Q: The target is a DUF1878 family protein from Bacillaceae, and the binder is an antibody Fv.

Target sequence: MEKRMAKLEYHRSLLLQMVDESKNPFYSLVIAADLAKEEVEEVLSLCEELNKEYEKQKAEGLTIFTPLLLHFAGMLHPRLPLEKTIDALLKQRLFVPLMQEFKKLIETIPSS

Starting binder: VH: QVQLQESGPGLVKPSQTLSLTCSFSGFSLSTKGSGVGWIRQPSGKGLEWLAYIYYNDDKYYNPSLKSRLTISKDTSKNQVSLKITSVTAADTAVYFCARLFRTLILYWGQGTLVTVSS VL: DIQMTQSTSSLSASVGDRVTITCRASQRVSLMLAWYQQKPGKAVKLLIYYTLVLASGVPSRFSGSGSGTDYTLTISSLQQEDFATYFCQQSETVSPTFGQGTKLEIK

The predicted pose of the binder on its target:
Amino acid sequence: MEKRMAKLEYHRSLLLQMVDESKNPFYSLVIAADLAKEEVEEVLSLCEELNKEYEKQKAEGLTIFTPLLLHFAGMLHPRLPLEKTIDALLKQRLFVPLMQEFKKLIETIPSS
Amino acid sequence: QVQLQESGPGLVKPSQTLSLTCSFSGFSLSTKGSGVGWIRQPSGKGLEWLAYIYYNDDKYYNPSLKSRLTISKDTSKNQVSLKITSVTAADTAVYFCARLFRTLILYWGQGTLVTVSS
Amino acid sequence: DIQMTQSTSSLSASVGDRVTITCRASQRVSLMLAWYQQKPGKAVKLLIYYTLVLASGVPSRFSGSGSGTDYTLTISSLQQEDFATYFCQQSETVSPTFGQGTKLEIK
Repeated sequence: MEKRMAKLEYHRSLLLQMVDESKNPFYSLVIAADLAKEEVEEVLSLCEELNKEYEKQKAEGLTIFTPLLLHFAGMLHPRLPLEKTIDALLKQRLFVPLMQEFKKLIETIPSS
Repeated sequence: QVQLQESGPGLVKPSQTLSLTCSFSGFSLSTKGSGVGWIRQPSGKGLEWLAYIYYNDDKYYNPSLKSRLTISKDTSKNQVSLKITSVTAADTAVYFCARLFRTLILYWGQGTLVTVSS
Repeated sequence: DIQMTQSTSSLSASVGDRVTITCRASQRVSLMLAWYQQKPGKAVKLLIYYTLVLASGVPSRFSGSGSGTDYTLTISSLQQEDFATYFCQQSETVSPTFGQGTKLEIK
């Protein structure tokens, strides 16, 4: 068991050296954060839930989406940094309209 | 209604193991996202996180202290324990336990002073 | 590690004053910034989380702002009970770190 796992970890490290992070930055972040499959599924499910709510609120004419960003920040996996995760999802073209809104909000929130 | 109470030995001799217990009420560590952590404050110095443990038994240790730290939980007793081995005078501090949700520290205990002295 | 710096260790003010306490991170912490209040003999209290959200039961005279590396806690009209030590804390990473604290004293 331990020898088999050590070999797999070595081969994994070699494969990571071969990967172009610019093409799959969210998956690269997942690997660097050492997330399990179920943890990744939870992150993507969170994004899907918020994306549906975002589209619903947009269709209803709402223009303020700070509560969705705070929900995302509160429920995001602890090992995933908020801004880096938003950037990685955008660059990997996952949930683009939602992540564009989040990025804008992060850059503008500091004024009270 | 959330309460956390630290208990510990007060005085520990150098090279011994420091054992701390956090007893809590008003929340369950079985709830998804729930965690309990330990933070310390040496006299006249800043706050330093030590370790935290989540509902699913995920554990995080301060890398500078990791070899000396062990955190564990007993969900049925609403308790979390921390052990620090091979203590020195540098481990003299007020020790706090705290309720976490994800990465946020929601509630802190009152703290318990531990002095490491011959 | 992300180092948090509160450059002012002590600040004197009078009741009714507007007070601003600052916190700087060694690298970006996005919105993952909290403020805590510590008084002798009392449990540490969460005031603000995610940079700007008031914790339950915290008076509206407290507010937070900031982005990137620079963050502030503001008390709009200081009250007698607000004299305490205030800490910032980042949770952008799984290794949360704290500022050194700013002690707010009566003038």

Where do they meet?

A: At a site made of helices and adjoining loops. The structures and binding effects described here are all predictions, with no measurements behind them. The light chain covers a hydrophobic patch that includes target L69, L70, L82 and I109, with target E83 alongside. The heavy chain gathers around target loop residues P78 and R79. Numbering runs sequentially along each chain.

Q: How does the mutant heavy K32V + heavy D58F + light L31I + light E92M fare?

A: It ranks far worse, and its binding position is uncertain. In the parent sequence, heavy K32 forms a salt bridge with target E42, light L31 sits in the hydrophobic patch, and light E92 hydrogen-bonds to the backbone of target L82. Removing heavy D58 might ease repulsion from target E39, but any such benefit is outweighed.

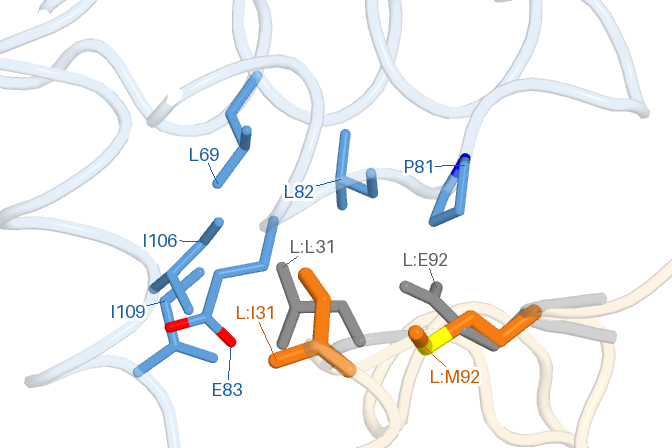
Light L31I + light E92M overlaid on the parent's pose near target L69, P81 and L82, with old side chains gray, new ones orange and target residues blue. Each close-up shows one of several predicted models, with close polar atoms joined by dashes; only those that persist from model to model count as bonds in the text.

Q: What about heavy T103S + light R28K + light L31T + light V94N?

A: This is predicted to weaken binding greatly. Heavy T103 and light V94 originally rest against target P78, while light R28 pairs with target E83. No reliable pose emerges. Lysine keeps the charge, but the other substitutions all remove nonpolar surface, a plausible cost.

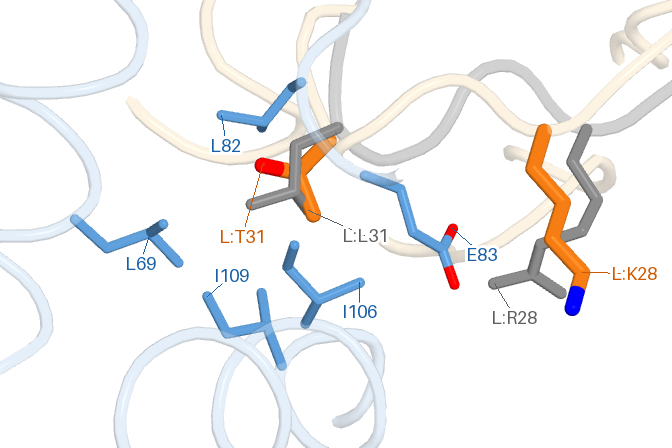
Light L31T + light R28K overlaid on the parent's pose, with target L69, L82 and E83.

Q: And heavy D58Q + light R28L + light M32W + light E92Y?

A: It ranks much lower and cannot be placed with confidence. Leucine cannot keep light R28's salt bridge to target E83, and large aromatics may crowd target L82, which light M32 and E92 both contact. Their separate effects are unknown.

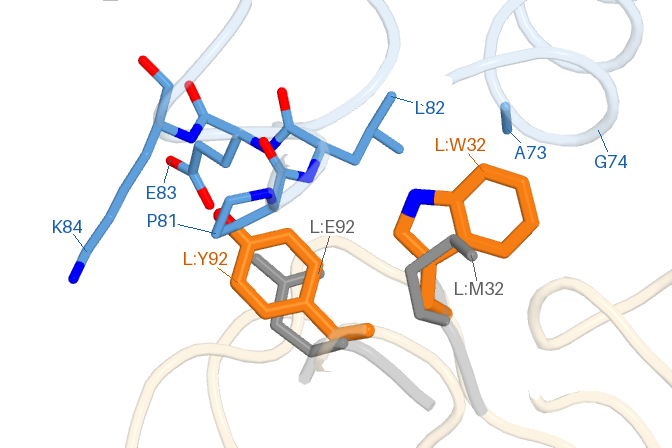
Light M32W + light E92Y laid onto the parent's pose beside target A73, P81 and L82.

Q: What does light S30E + light L31F do in CDR-L1?

A: The pair is expected to hurt badly. Light S30 hydrogen-bonds to target E83, so glutamate there would bring like charges together, while phenylalanine adds bulk at the hydrophobic patch. Without a dependable pose, both explanations are inferences.

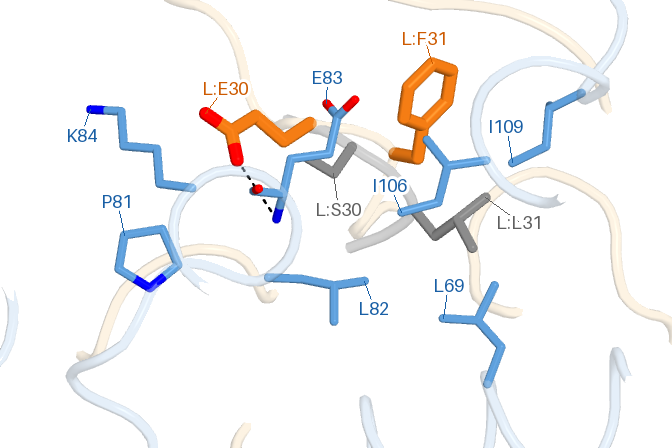
Light S30E + light L31F with target L69, L82, E83 and I109.

Q: How about light S30Y alone?

A: That ranks far worse, with no settled pose. Serine fits closely against target E83. Tyrosine also has a hydroxyl, but carries it at the end of a large ring, which probably lacks room here.

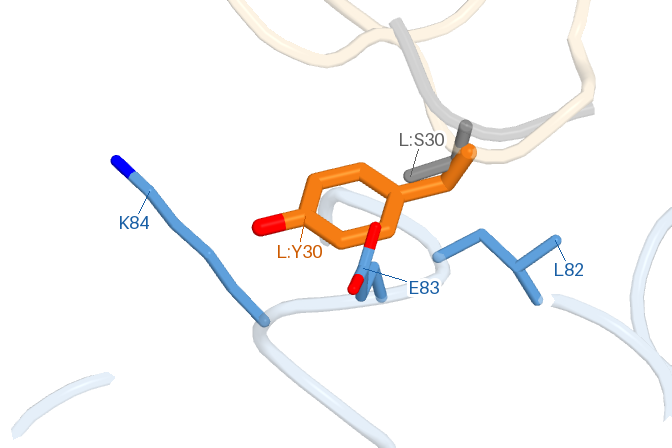
Light S30Y superimposed on the parent's pose near target L82, E83 and K84.

Q: What happens with heavy F101P + light R28G + light Y50F + light E92Y?

A: Predicted binding weakens sharply, and the new contacts are unclear. Heavy F101 only grazes target G74 and M75, but proline could reshape CDR-H3. Light R28 loses its charge, light E92 its carboxylate, and light Y50, which lies against target L70 and G74, its hydroxyl. Any of these could contribute.

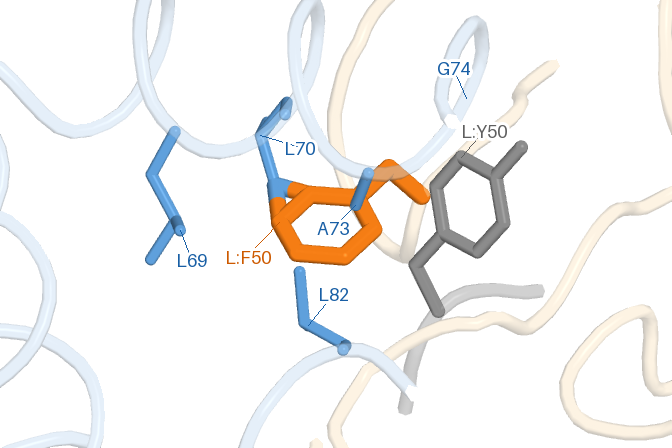
Light Y50F with target L70, A73 and G74.

Q: And light L31F by itself?

A: It ranks worse. Leucine nestles among target L69, L82, I106 and I109, and a rigid ring may fit less well, though the mutant's pose is uncertain. The drop is smaller than for light S30E + light L31F, suggesting that the glutamate adds harm of its own.

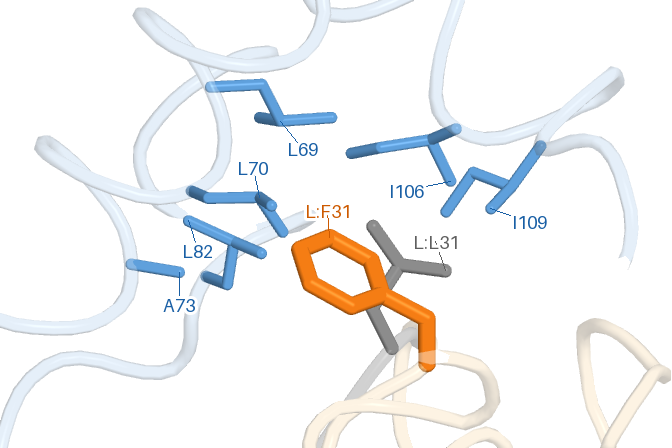
Light L31F among target L69, L82, I106 and I109.

Q: What does light S30K do?

A: It is expected to hurt severely, and yields no trustworthy pose. Lysine could in principle replace serine's hydrogen bond to target E83 with a salt bridge. Taken with tyrosine and glutamate, its result suggests that size matters more here than charge.

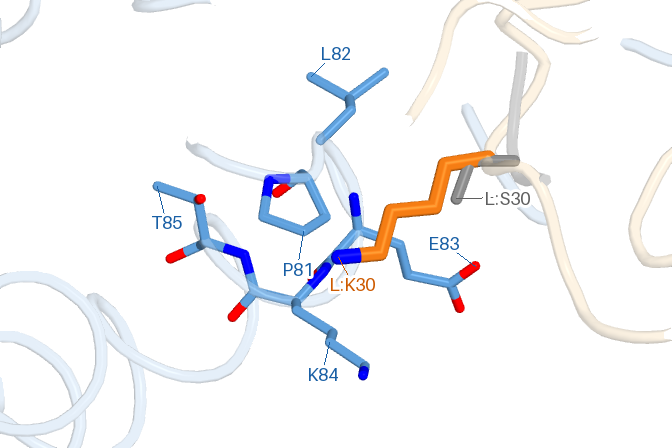
Light S30K laid onto the parent's pose beside target L82, E83 and K84.

Q: And light L31R?

A: This mutant ranks far lower. Its placement is unresolved, but putting a charge among the target's leucines and isoleucines is probably costly. That fits the milder loss with phenylalanine, which is at least hydrophobic.

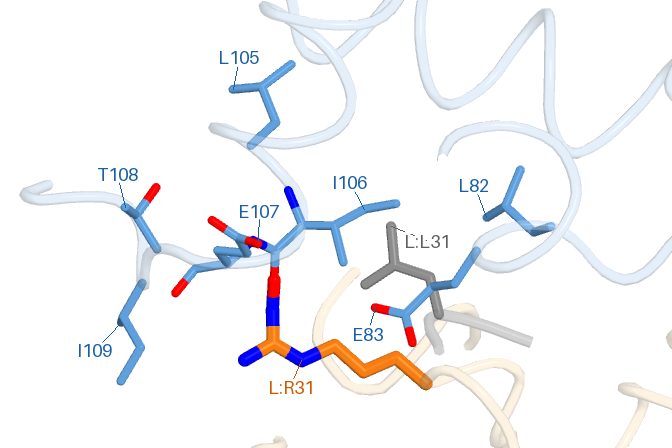
Light L31R with target L82, I106 and I109.

Q: What about heavy Y60E in CDR-H2?

A: It ranks about the same, so the parent sequence stays. Tyrosine lies against target R79 and hydrogen-bonds to it, whereas glutamate only brushes it despite their opposite charges. Elsewhere, light L31 gains contact with target L70, and light Y50 with target A73. Either these compensate or the tyrosine contributes little.

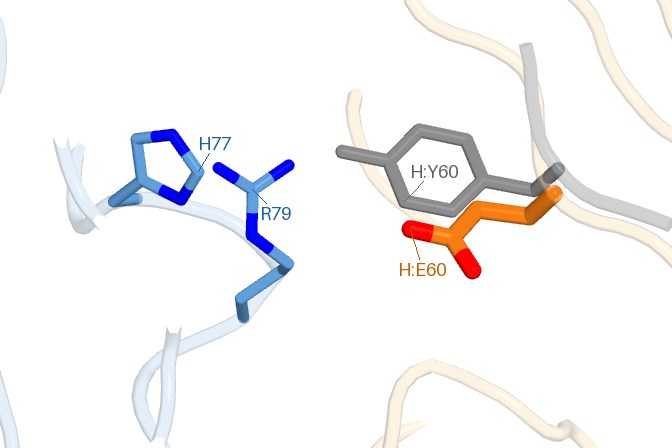
Heavy Y60E with target H77 and R79.

Q: How does heavy F101Y + light L31E compare?

A: It is predicted to weaken binding considerably, leaving no clear pose. Heavy F101, at the fringe of target G74 and M75, gains a hydroxyl, while light L31 becomes charged within the hydrophobic patch. The arginine result makes the latter the likelier cause, though this pair cannot establish that.

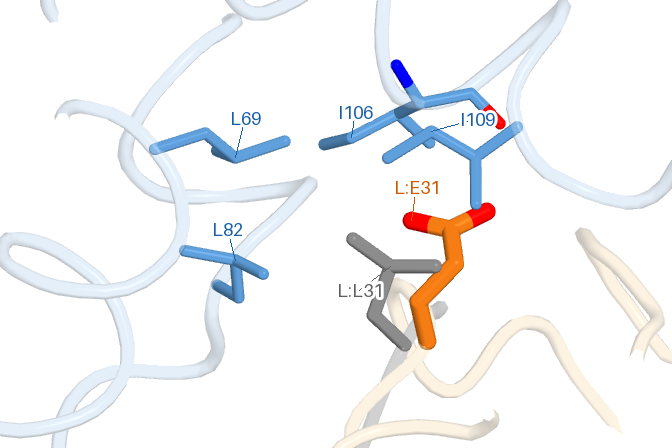
Light L31E overlaid on the parent's pose among target L69, L82, I106 and I109.

Q: And heavy Y54V + heavy Y60E + light Y50T + light E92W?

A: It ranks much worse, with an uncertain interface. The rings that meet target P78, R79 and L70 all go, and tryptophan replaces the glutamate bonded to the target backbone. Since heavy Y60E alone is about neutral, suspicion falls on the others or on the combination.

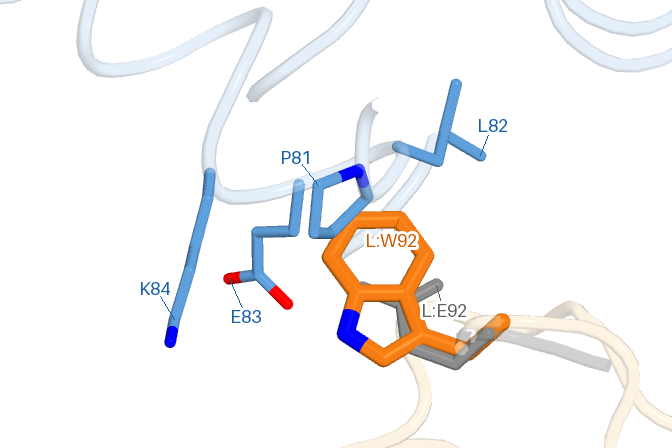
Light E92W superimposed on the parent's pose near target P81, L82, E83 and K84.

Q: What of light M32F + light E92L?

A: These are expected to hurt a great deal. Flexible light M32 touches target L82, where a ring may adapt poorly. In CDR-L3, leucine's side chain cannot reproduce light E92's hydrogen bond to that residue's backbone. No reliable pose is available to distinguish these explanations.

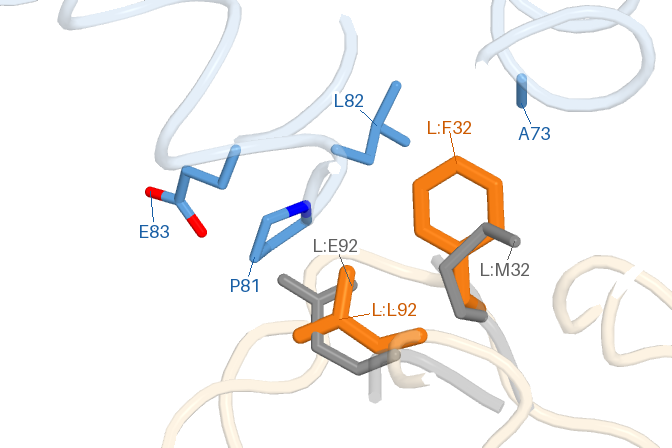
Light M32F + light E92L laid onto the parent's pose with target A73, P81 and L82.

Q: What does heavy Y54R do in CDR-H2?

A: It ranks far better and becomes the parent sequence. Arginine rests against target P78, as tyrosine does. Heavy K32 trades its salt bridge with target E42 for contact with target M75, and light M32 reaches target A73. Added positive charge may suit the target's acidic residues, but the contacts do not clearly explain so large a gain.

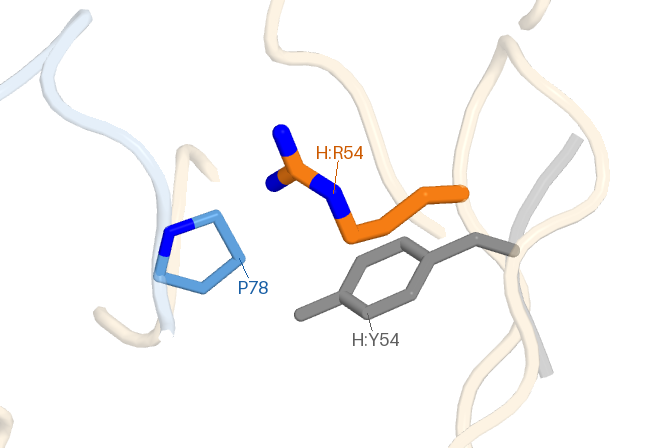
Heavy Y54R beside target P78.

Q: From that parent, how does heavy K32Y + light S30N fare?

A: It ranks far lower and is not kept. Heavy K32, in CDR-H1 against target M75, loses its charge and flexibility, while light S30 grows beside target E83. The new contacts are unknown. Crowding at light position 30 would fit the earlier mutants, but either substitution could be responsible.

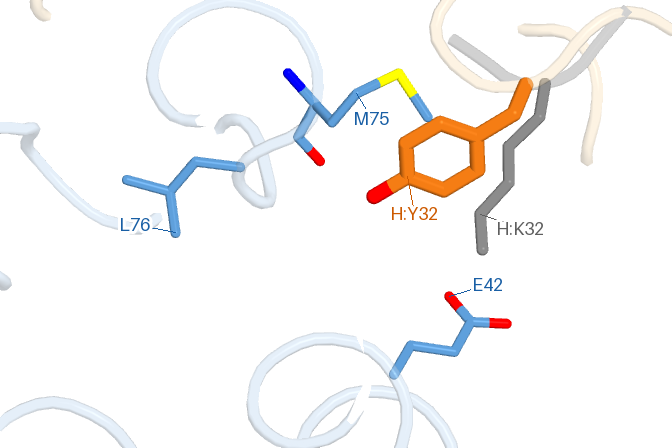
Heavy K32Y overlaid on the parent's pose near target E42, M75 and L76.

Q: And light S30G + light L52F?

A: This is predicted to strengthen binding, and both substitutions carry forward. Glycine gives up the hydrogen bond and scarcely reaches target E83. In CDR-L2, phenylalanine keeps leucine's contact with target I109 and adds target P110. Light T51 also meets target I109, and light Y50 hydrogen-bonds to the backbone of target G74. Broader packing may explain the gain, though neither substitution is tested alone.

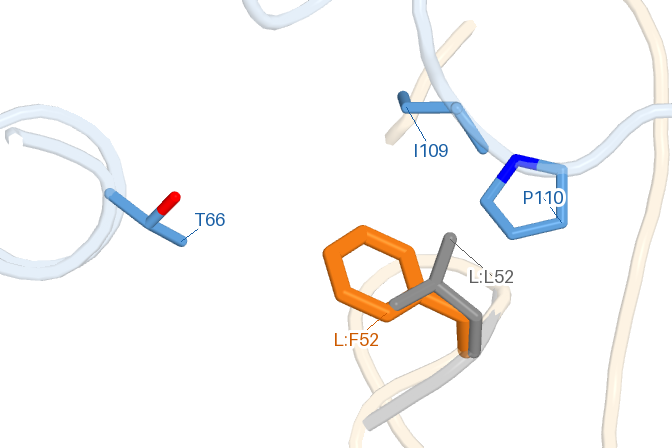
Light L52F with target T66, I109 and P110.

Q: What about heavy S34M + heavy R54Y + heavy Y60E + heavy L106D?

A: It ranks higher and becomes the parent sequence. Heavy positions 34 and 106 have no stable target contact before or after. The restored heavy Y54 still meets target P78. Heavy E60 only skims target R79, which now forms a salt bridge with heavy D58, and heavy K32 regains its bridge to target E42. Heavy R102 settles against target M75 but loses hydrogen bonds to the backbone of target L76 and L80, while heavy F101 leaves target G74. The salt bridges may outweigh those losses, but no single substitution earns the credit, and this does not show that tyrosine beats arginine.

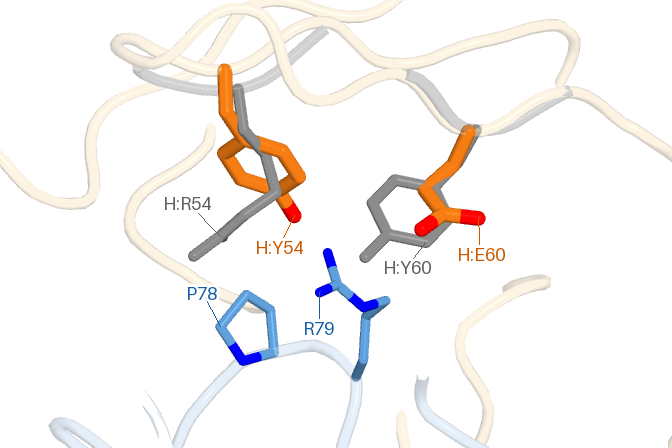
Heavy Y60E + heavy R54Y near target P78 and R79, with the old binder laid onto the new pose.

Q: Which design ranks best overall?

A: That last mutant, which ranks far above the start and has a confidently predicted interface. It differs from the start by heavy S34M + heavy Y60E + heavy L106D + light S30G + light L52F.

Its sequence: VH: QVQLQESGPGLVKPSQTLSLTCSFSGFSLSTKGMGVGWIRQPSGKGLEWLAYIYYNDDKEYNPSLKSRLTISKDTSKNQVSLKITSVTAADTAVYFCARLFRTLIDYWGQGTLVTVSS VL: DIQMTQSTSSLSASVGDRVTITCRASQRVGLMLAWYQQKPGKAVKLLIYYTFVLASGVPSRFSGSGSGTDYTLTISSLQQEDFATYFCQQSETVSPTFGQGTKLEIK

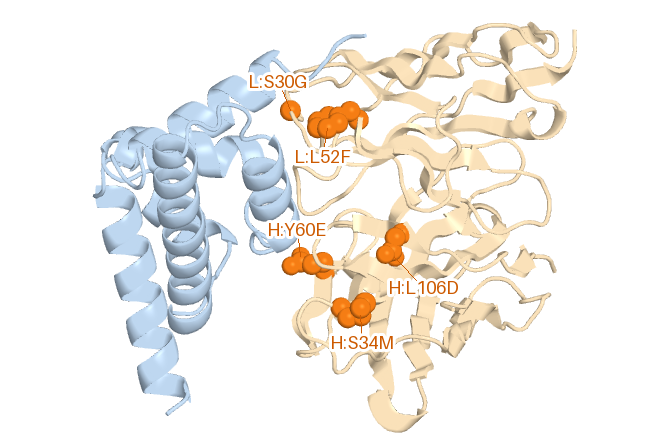
The whole final complex, with the target pale blue, the binder pale orange and side chains that differ from the start as orange spheres.

Q: What does this target want from a binder?

A: The predictions favor well-fitted hydrophobic cover from the light chain: leucine at light 31 against target L69, L82 and I109, methionine at light 32 against target L82, and light Y50 and V53 over target L70. Phenylalanine at light 52, beside target T66 and I109, is favored together with glycine at light 30.

Around that patch, the best model uses polar partners. Light E92 hydrogen-bonds to the backbone of target L82, E83 and K84, and salt bridges join light R28 to target E83, heavy K32 to target E42, and heavy D58 to target R79. Heavy F101 and R102 cover target M75, while target P78 meets heavy T103 and either arginine or tyrosine at heavy 54. Arginine is strongly favored in the only direct comparison. Heavy 60 tolerates losing its ring.

The clearest things to avoid are large side chains at light 30 and charge or extra bulk at light 31. Mutants replacing light R28, M32, Y50 or E92, or heavy K32, also rank far lower, but always carry other substitutions, so the case for keeping each is less certain.